# Designing a nanobody against a PilZ domain-containing protein

A glutamate projects from a strand of the target, a PilZ domain-containing protein from Rhizobiaceae, offering a charged hydrogen-bond partner close to leucines and exposed backbone. The structures and binding effects described here are model predictions, and experiments might show something different.

Target sequence: MEQPDRRRQPRLRALKAGRAILPGGHSTFDCMIRNLSPLGAKVSFESTADIPPQFRLRLEDGTTHDCAVKWRSPREIGVEFLDALAS

Starting nanobody: QVQLVESGGALVQPGGSLRLSCAASGFTVSGLLSRWYRQAPGKEREWVAGMSSDGDLTSYEDSVKGRFTISRDDARNTVYLQMNSLKPEDTAVYYCNVYYGRHYWGQGTQVTVSS

Backbone model:
Amino acid sequence: MEQPDRRRQPRLRALKAGRAILPGGHSTFDCMIRNLSPLGAKVSFESTADIPPQFRLRLEDGTTHDCAVKWRSPREIGVEFLDALAS
Amino acid sequence: QVQLVESGGALVQPGGSLRLSCAASGFTVSGLLSRWYRQAPGKEREWVAGMSSDGDLTSYEDSVKGRFTISRDDARNTVYLQMNSLKPEDTAVYYCNVYYGRHYWGQGTQVTVSS
């Protein structure tokens, strides 16, 4: 009776709060992180217009990633993590 | 068999330059995220540089920015790390890393910067 893992799991698939830190460190944007994986994530913003092609992402647990934008829509950015991944 | 092999490490004087190579066999590095790490004796392995899967974007640890450059030659299936203005604190074993279903690592290549 055990279901396959087709649904979002609370730790892995729940929305996580985060903050995008732009180059230079002077500008930050609140965001929500979805589909977190060892290679990247989908990141939701109120608007993606001011998010540069690279930025640092800080998660609530203190984990940070150097992100490269792979694709962009008005409210979402798909990123790859260029630096070390959190385990 | 899937393998990464680093080469190019040497003993060099401060201010010198080296180019490290990471040759891949058993899979293609084009289209994969590539990274370089280093580990000095008694220290944890630390990230040095990364390159996006399409090769367009790169990122560097603060202490190497402006001195190190990651790049890739798809025809040779090889990832590079050009290291300029080397300092004694750059002394370490350098490892390349690629994720292809899991993390793959090379054996490392020793870089020693000493006068």

Each mutant is built on the best binder so far, called the reference, and compared with it. Residues are numbered sequentially along each chain, not by an antibody scheme.

1. Binder Ser53, in CDR2, hydrogen-bonds to target Glu80 through both backbone and side chain, so what does Ser53 to Ala do? Computed binding goes down, and serine stays. The model cannot place this mutant reliably, probably because alanine lacks the hydroxyl that pairs with the carboxylate.

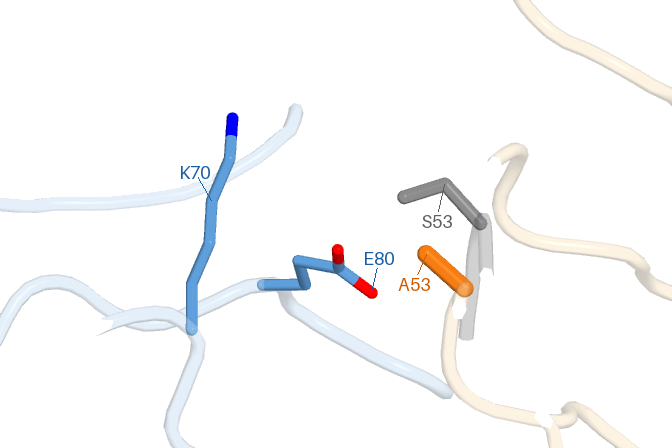
Ser53 to Ala is shown near target Lys70 and Glu80, with the old side chain gray, the new one orange and target residues blue. Each close-up shows one of several predicted models, with close polar atoms joined by dashes; only those that persist from model to model count as bonds in the text.

2. What about Leu57 to Tyr, where the CDR2 leucine rests against target Pro53, Gln54 and Ala68? This mutant is more likely to bind, by the model, and becomes the reference. Tyrosine touches the same residues, and its broad ring may cover them more fully.

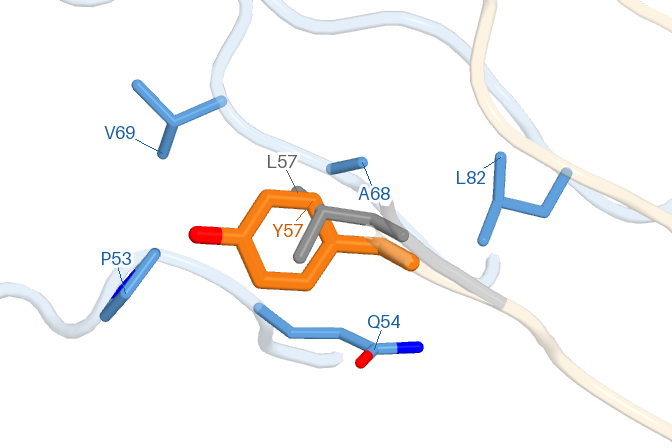
Leu57 to Tyr appears with target Pro53, Gln54 and Ala68.

3. In CDR3, Asn97 has no lasting target contact and His103 grazes target Leu39, so how do Asn97 to Val and His103 to Asn fare together? The calculation favors the pair, and both are kept. Val97 brushes target Ala86 and Asn103 lies against it, while binder Arg35 loses its hydrogen bond to the target's Phe81 backbone. The new packing may explain the gain, but neither substitution can be credited alone.

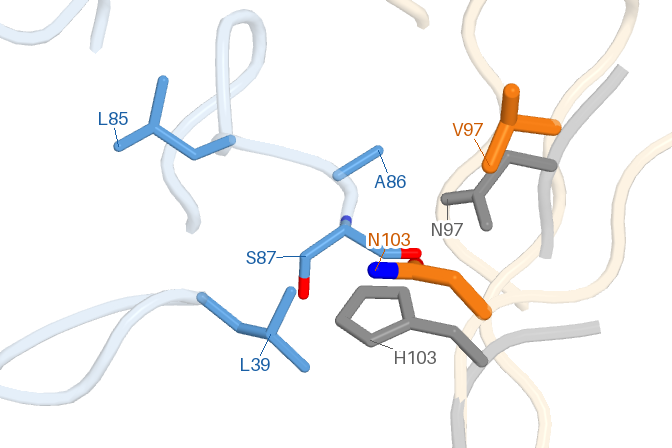
Asn97 to Val and His103 to Asn are drawn with target Leu39, Leu85 and Ala86.

4. What follows from Ser30 to Lys with Ser34 to Thr, at CDR1 positions that make no steady contact with the target? Computed binding is about the same, and the reference stands. Neither new side chain engages the target.

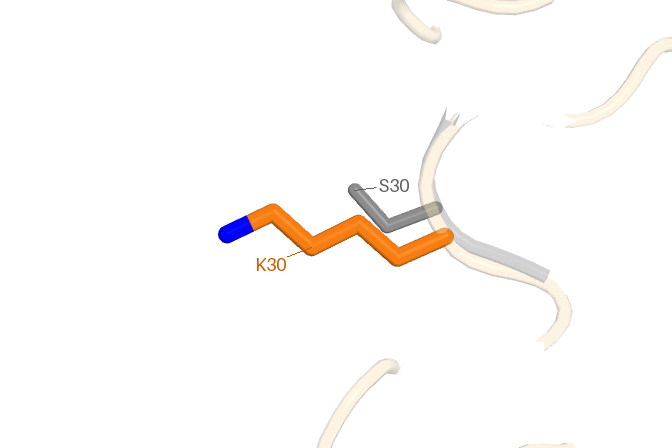
Ser30 to Lys is shown, with no target residue near enough to draw.

5. How does Ser34 to Thr behave alone, replacing a serine with no target partner? The calculation is essentially indifferent, so the reference is unchanged. Threonine's extra methyl group finds nothing on the target to touch.

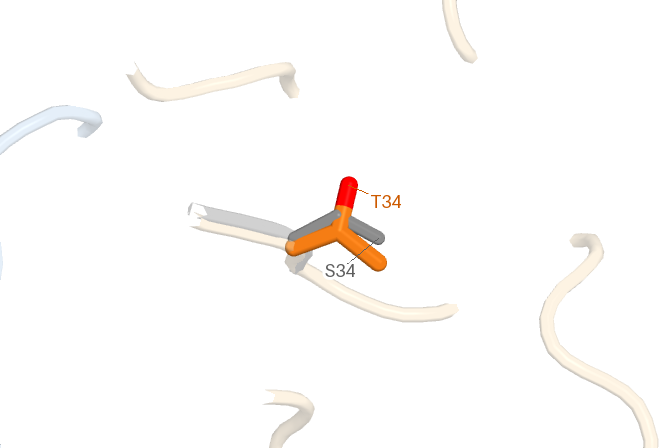
Ser34 to Thr appears without any nearby target residue.

6. And what of Ser30 to Lys alone, at the other noncontacting serine? Predicted binding again holds level, and lysine is not adopted. It makes no steady contact, and the two single mutants argue that their combination hides no opposing effects.

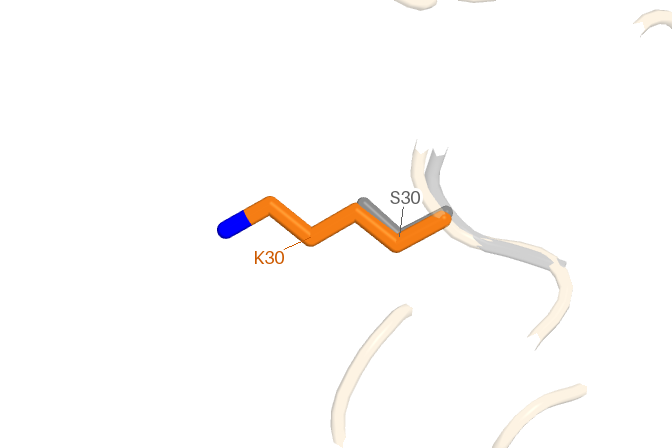
Ser30 to Lys is seen close up, with no target residue in range.

7. CDR1's Leu33 lies against target Leu82 in the current reference, so what comes of Leu33 to Val with Ser34 to Thr? The pair is predicted to stabilize the complex and is carried forward. Val33 touches target Glu80 and Leu82, while Thr34 still has no partner. Binder Arg35 regains its bond to the target's Phe81 backbone and meets Leu85. In exchange, binder Tyr37 loses its bond to the target's Ala84 backbone, and both it and binder Asn103 lose their packing against target Ala86. Since Thr34 alone changes little, valine is the likelier cause, perhaps because a shorter side chain lets the surfaces settle differently.

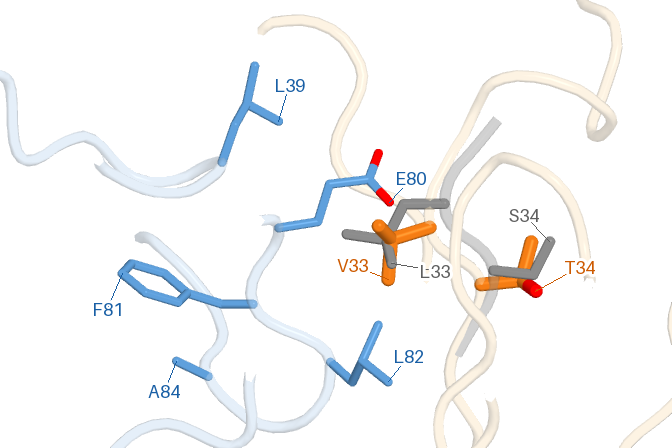
Leu33 to Val and Ser34 to Thr are shown with target Glu80, Phe81 and Leu82.

8. Binder Tyr57 covers target Pro53, Gln54 and Ala68, and the backbone of binder Thr58 bonds to that glutamine, so what do Tyr57 to Asp and Thr58 to Val do? Computed binding falls sharply, and both are discarded. No dependable bound arrangement emerges. A short, charged aspartate plausibly suits this largely nonpolar patch poorly, though valine may contribute.

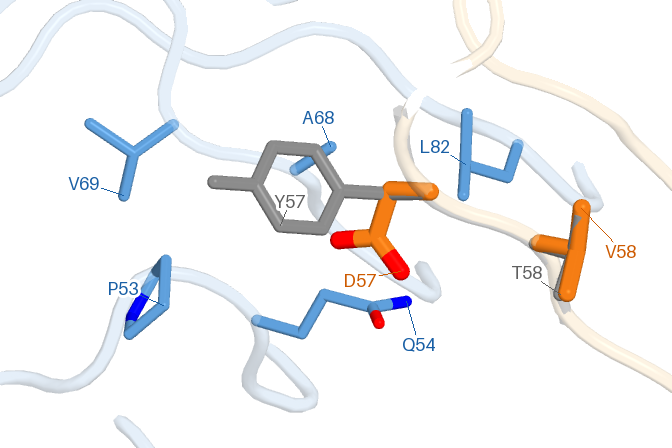
Tyr57 to Asp and Thr58 to Val are overlaid on the reference pose by target Pro53, Gln54 and Ala68.

9. Binder Arg35 bonds to the target's Phe81 backbone and leans on Leu85, while binder Ser53 holds target Glu80, so how does Arg35 to Ile with Ser53 to Asp fare? The calculation strongly disfavors it, and the reference stays. Its placement is uncertain, but isoleucine cannot supply arginine's hydrogen bond, and aspartate would bring like charges together at Glu80.

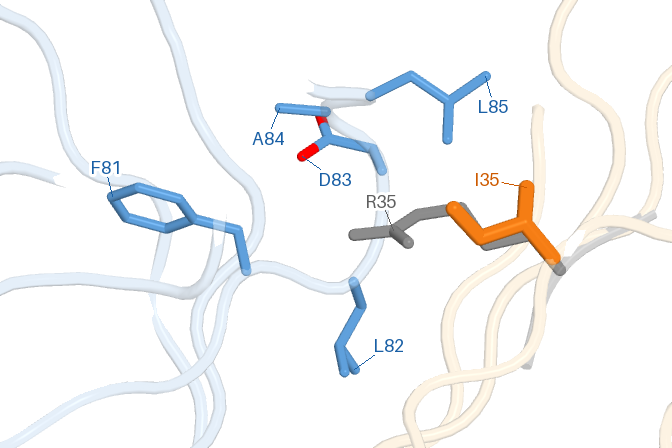
Arg35 to Ile is overlaid on the reference pose beside target Phe81 through Leu85.

10. What if the same contacts with target Phe81, Leu85 and Glu80 are tested by Arg35 to His and Ser53 to Thr? By the model, this mutant is far less likely to bind, and it is dropped. It has no clear docking position. Histidine may lack arginine's reach, and threonine, despite keeping a hydroxyl, may crowd the site.

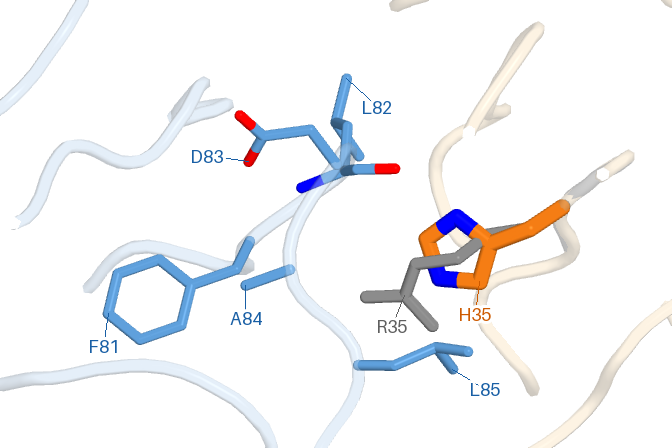
Arg35 to His is superimposed on the reference pose near target Phe81 through Leu85.

11. With binder Val33 against target Glu80 and Leu82, and binder Ser53 bonded to that glutamate, what results from Val33 to Tyr and Ser53 to His? They are predicted to impair binding severely, and neither is kept. The model settles on no reliable complex, possibly because two rings cannot fit where small side chains meet Glu80.

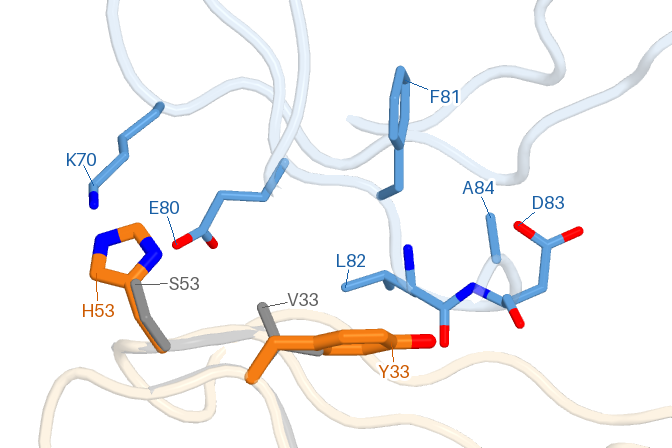
Val33 to Tyr and Ser53 to His are laid onto the reference pose near target Lys70, Glu80 and Leu82.

12. Binder Ser59 bonds to target Asp66 and touches both it and Leu82, so what happens when Ser59 to Gly joins Tyr57 to Glu, at the target's Pro53, Gln54 and Ala68 patch? Computed binding drops steeply, leaving the reference in place. No trustworthy contacts can be read. Losing the ring and the serine hydroxyl could each matter, as could glycine's flexibility.

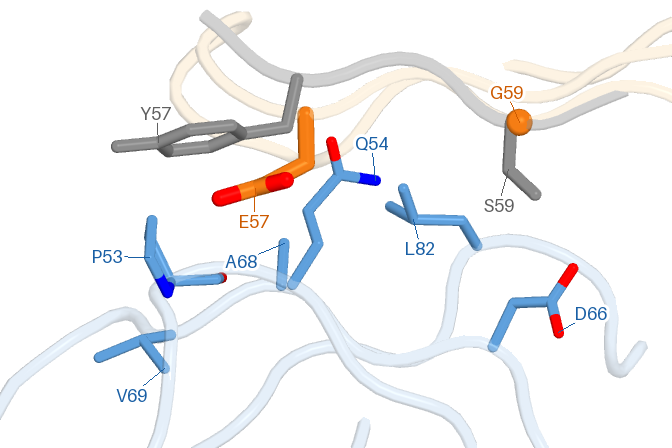
Tyr57 to Glu and Ser59 to Gly are overlaid on the reference pose with target Pro53, Gln54, Asp66 and Ala68.

13. Binder Gly50 skims target Leu82, and binder Val97 now rests on target Leu85, so what do Gly50 to Phe and Val97 to Met bring? They are predicted to destabilize the complex greatly and are set aside. The nanobody docks differently, with Phe50 against target Leu82, Asp83 and Ala86, and Met97 without a steady partner. The ring's bulk may force this shift, so new contacts need not mean a better fit.

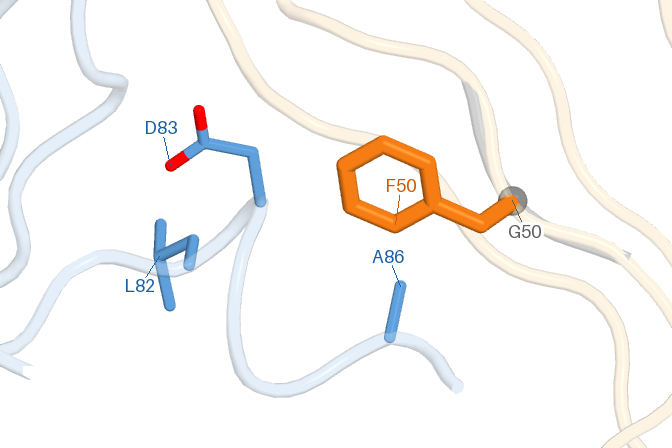
Gly50 to Phe is shown by target Leu82, Asp83 and Ala86, with the reference binder laid onto the mutant's pose.

14. How about Arg35 to Gln with Ser52 to Asp, where the arginine engages target Phe81 and Leu85, and the serine lightly touches target Ala68, Glu80 and Leu82? This mutant is heavily disfavored by the calculation and goes no further. Its bound position is unresolved. Glutamine may fall short of the target backbone, and Glu80 may repel the aspartate.

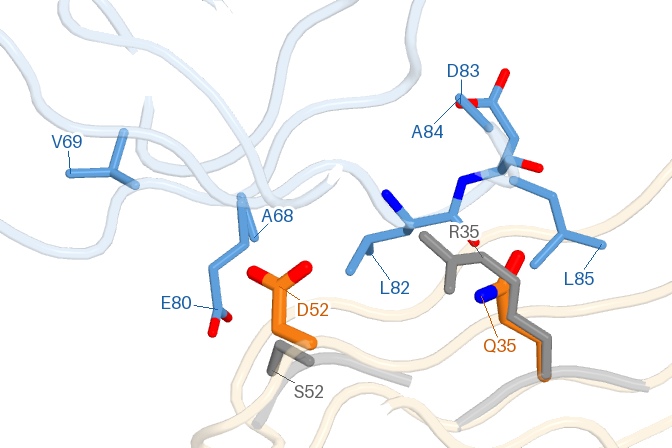
Arg35 to Gln and Ser52 to Asp are superimposed on the reference pose near target Ala68, Glu80, Leu82 and Leu85.

15. Binder Asn103 now only brushes target Leu85 and Ala86, so what does Asn103 to Val do? It is predicted to improve binding and enters the reference. Valine nestles against Leu85, whose hydrocarbon side chain probably suits a nonpolar neighbor better than an amide.

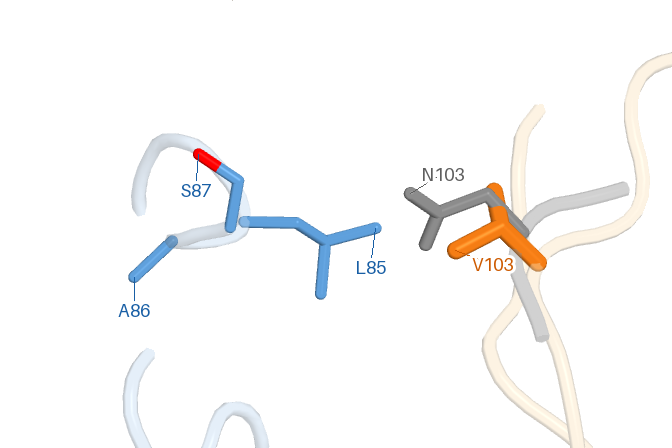
Asn103 to Val appears with target Leu85, Ala86 and Ser87.

16. Given that binder Ser53 bonds to target Glu80, and the binder's Thr58 backbone to target Gln54, what follows from Ser53 to Glu and Thr58 to Asn? Computed binding goes far down, and the reference is retained. The model finds no convincing placement. Repulsion between the glutamates is plausible, although asparagine's share cannot be separated.

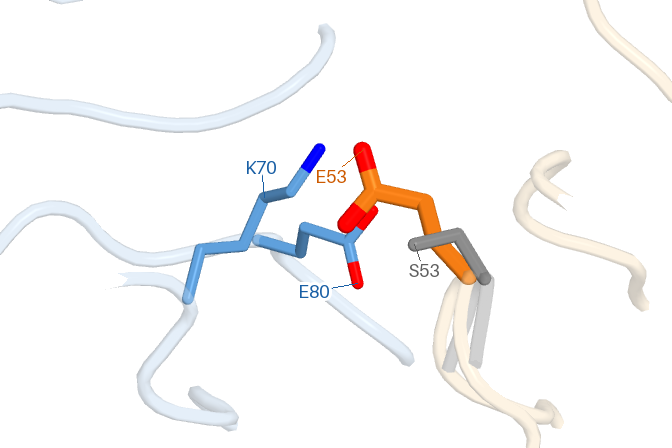
Ser53 to Glu is overlaid on the reference pose beside target Lys70 and Glu80.

The best design is mutant 15, which carries Leu33 to Val, Ser34 to Thr, Leu57 to Tyr, Asn97 to Val and His103 to Val. By the model, it is far more likely to bind than the starting nanobody, and its interface is predicted with confidence.

Final nanobody: QVQLVESGGALVQPGGSLRLSCAASGFTVSGLVTRWYRQAPGKEREWVAGMSSDGDYTSYEDSVKGRFTISRDDARNTVYLQMNSLKPEDTAVYYCVVYYGRVYWGQGTQVTVSS

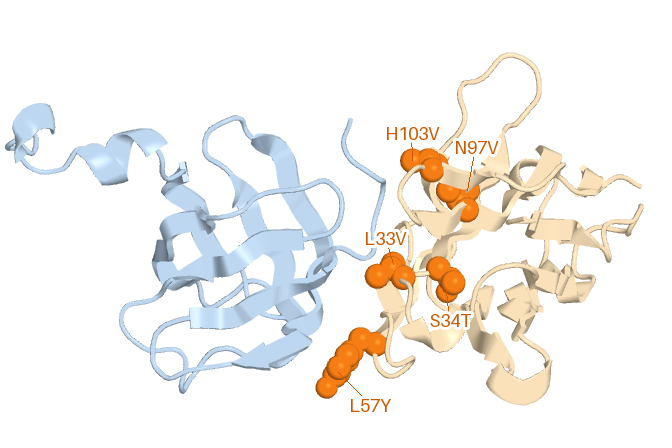
The final complex shows the target in pale blue and the binder in pale orange, with side chains that differ from the start as orange spheres.

In the binder's CDR2, the predictions favor small hydroxyl side chains facing the target's acids, with Ser53 at Glu80 and Ser59 at Asp66. They also favor an aromatic Tyr57 over target Pro53, Gln54 and Ala68, beside the bond from the binder's Thr58 backbone to Gln54. Compact nonpolar residues suit binder position 33, against target Glu80 and Leu82, and position 103, against target Leu85. Binder Arg35, Tyr37 and Trp47 hydrogen-bond to the target backbone between Phe81 and Leu85, and binder Tyr99 covers target Leu39, though these three aromatics are never varied.

The predictions disfavor replacing binder Ser53. Acids at binder positions 52, 53 or 57, rings at 33 or 50, and shorter replacements for Arg35 also look best avoided, with the caution that this evidence comes from paired substitutions.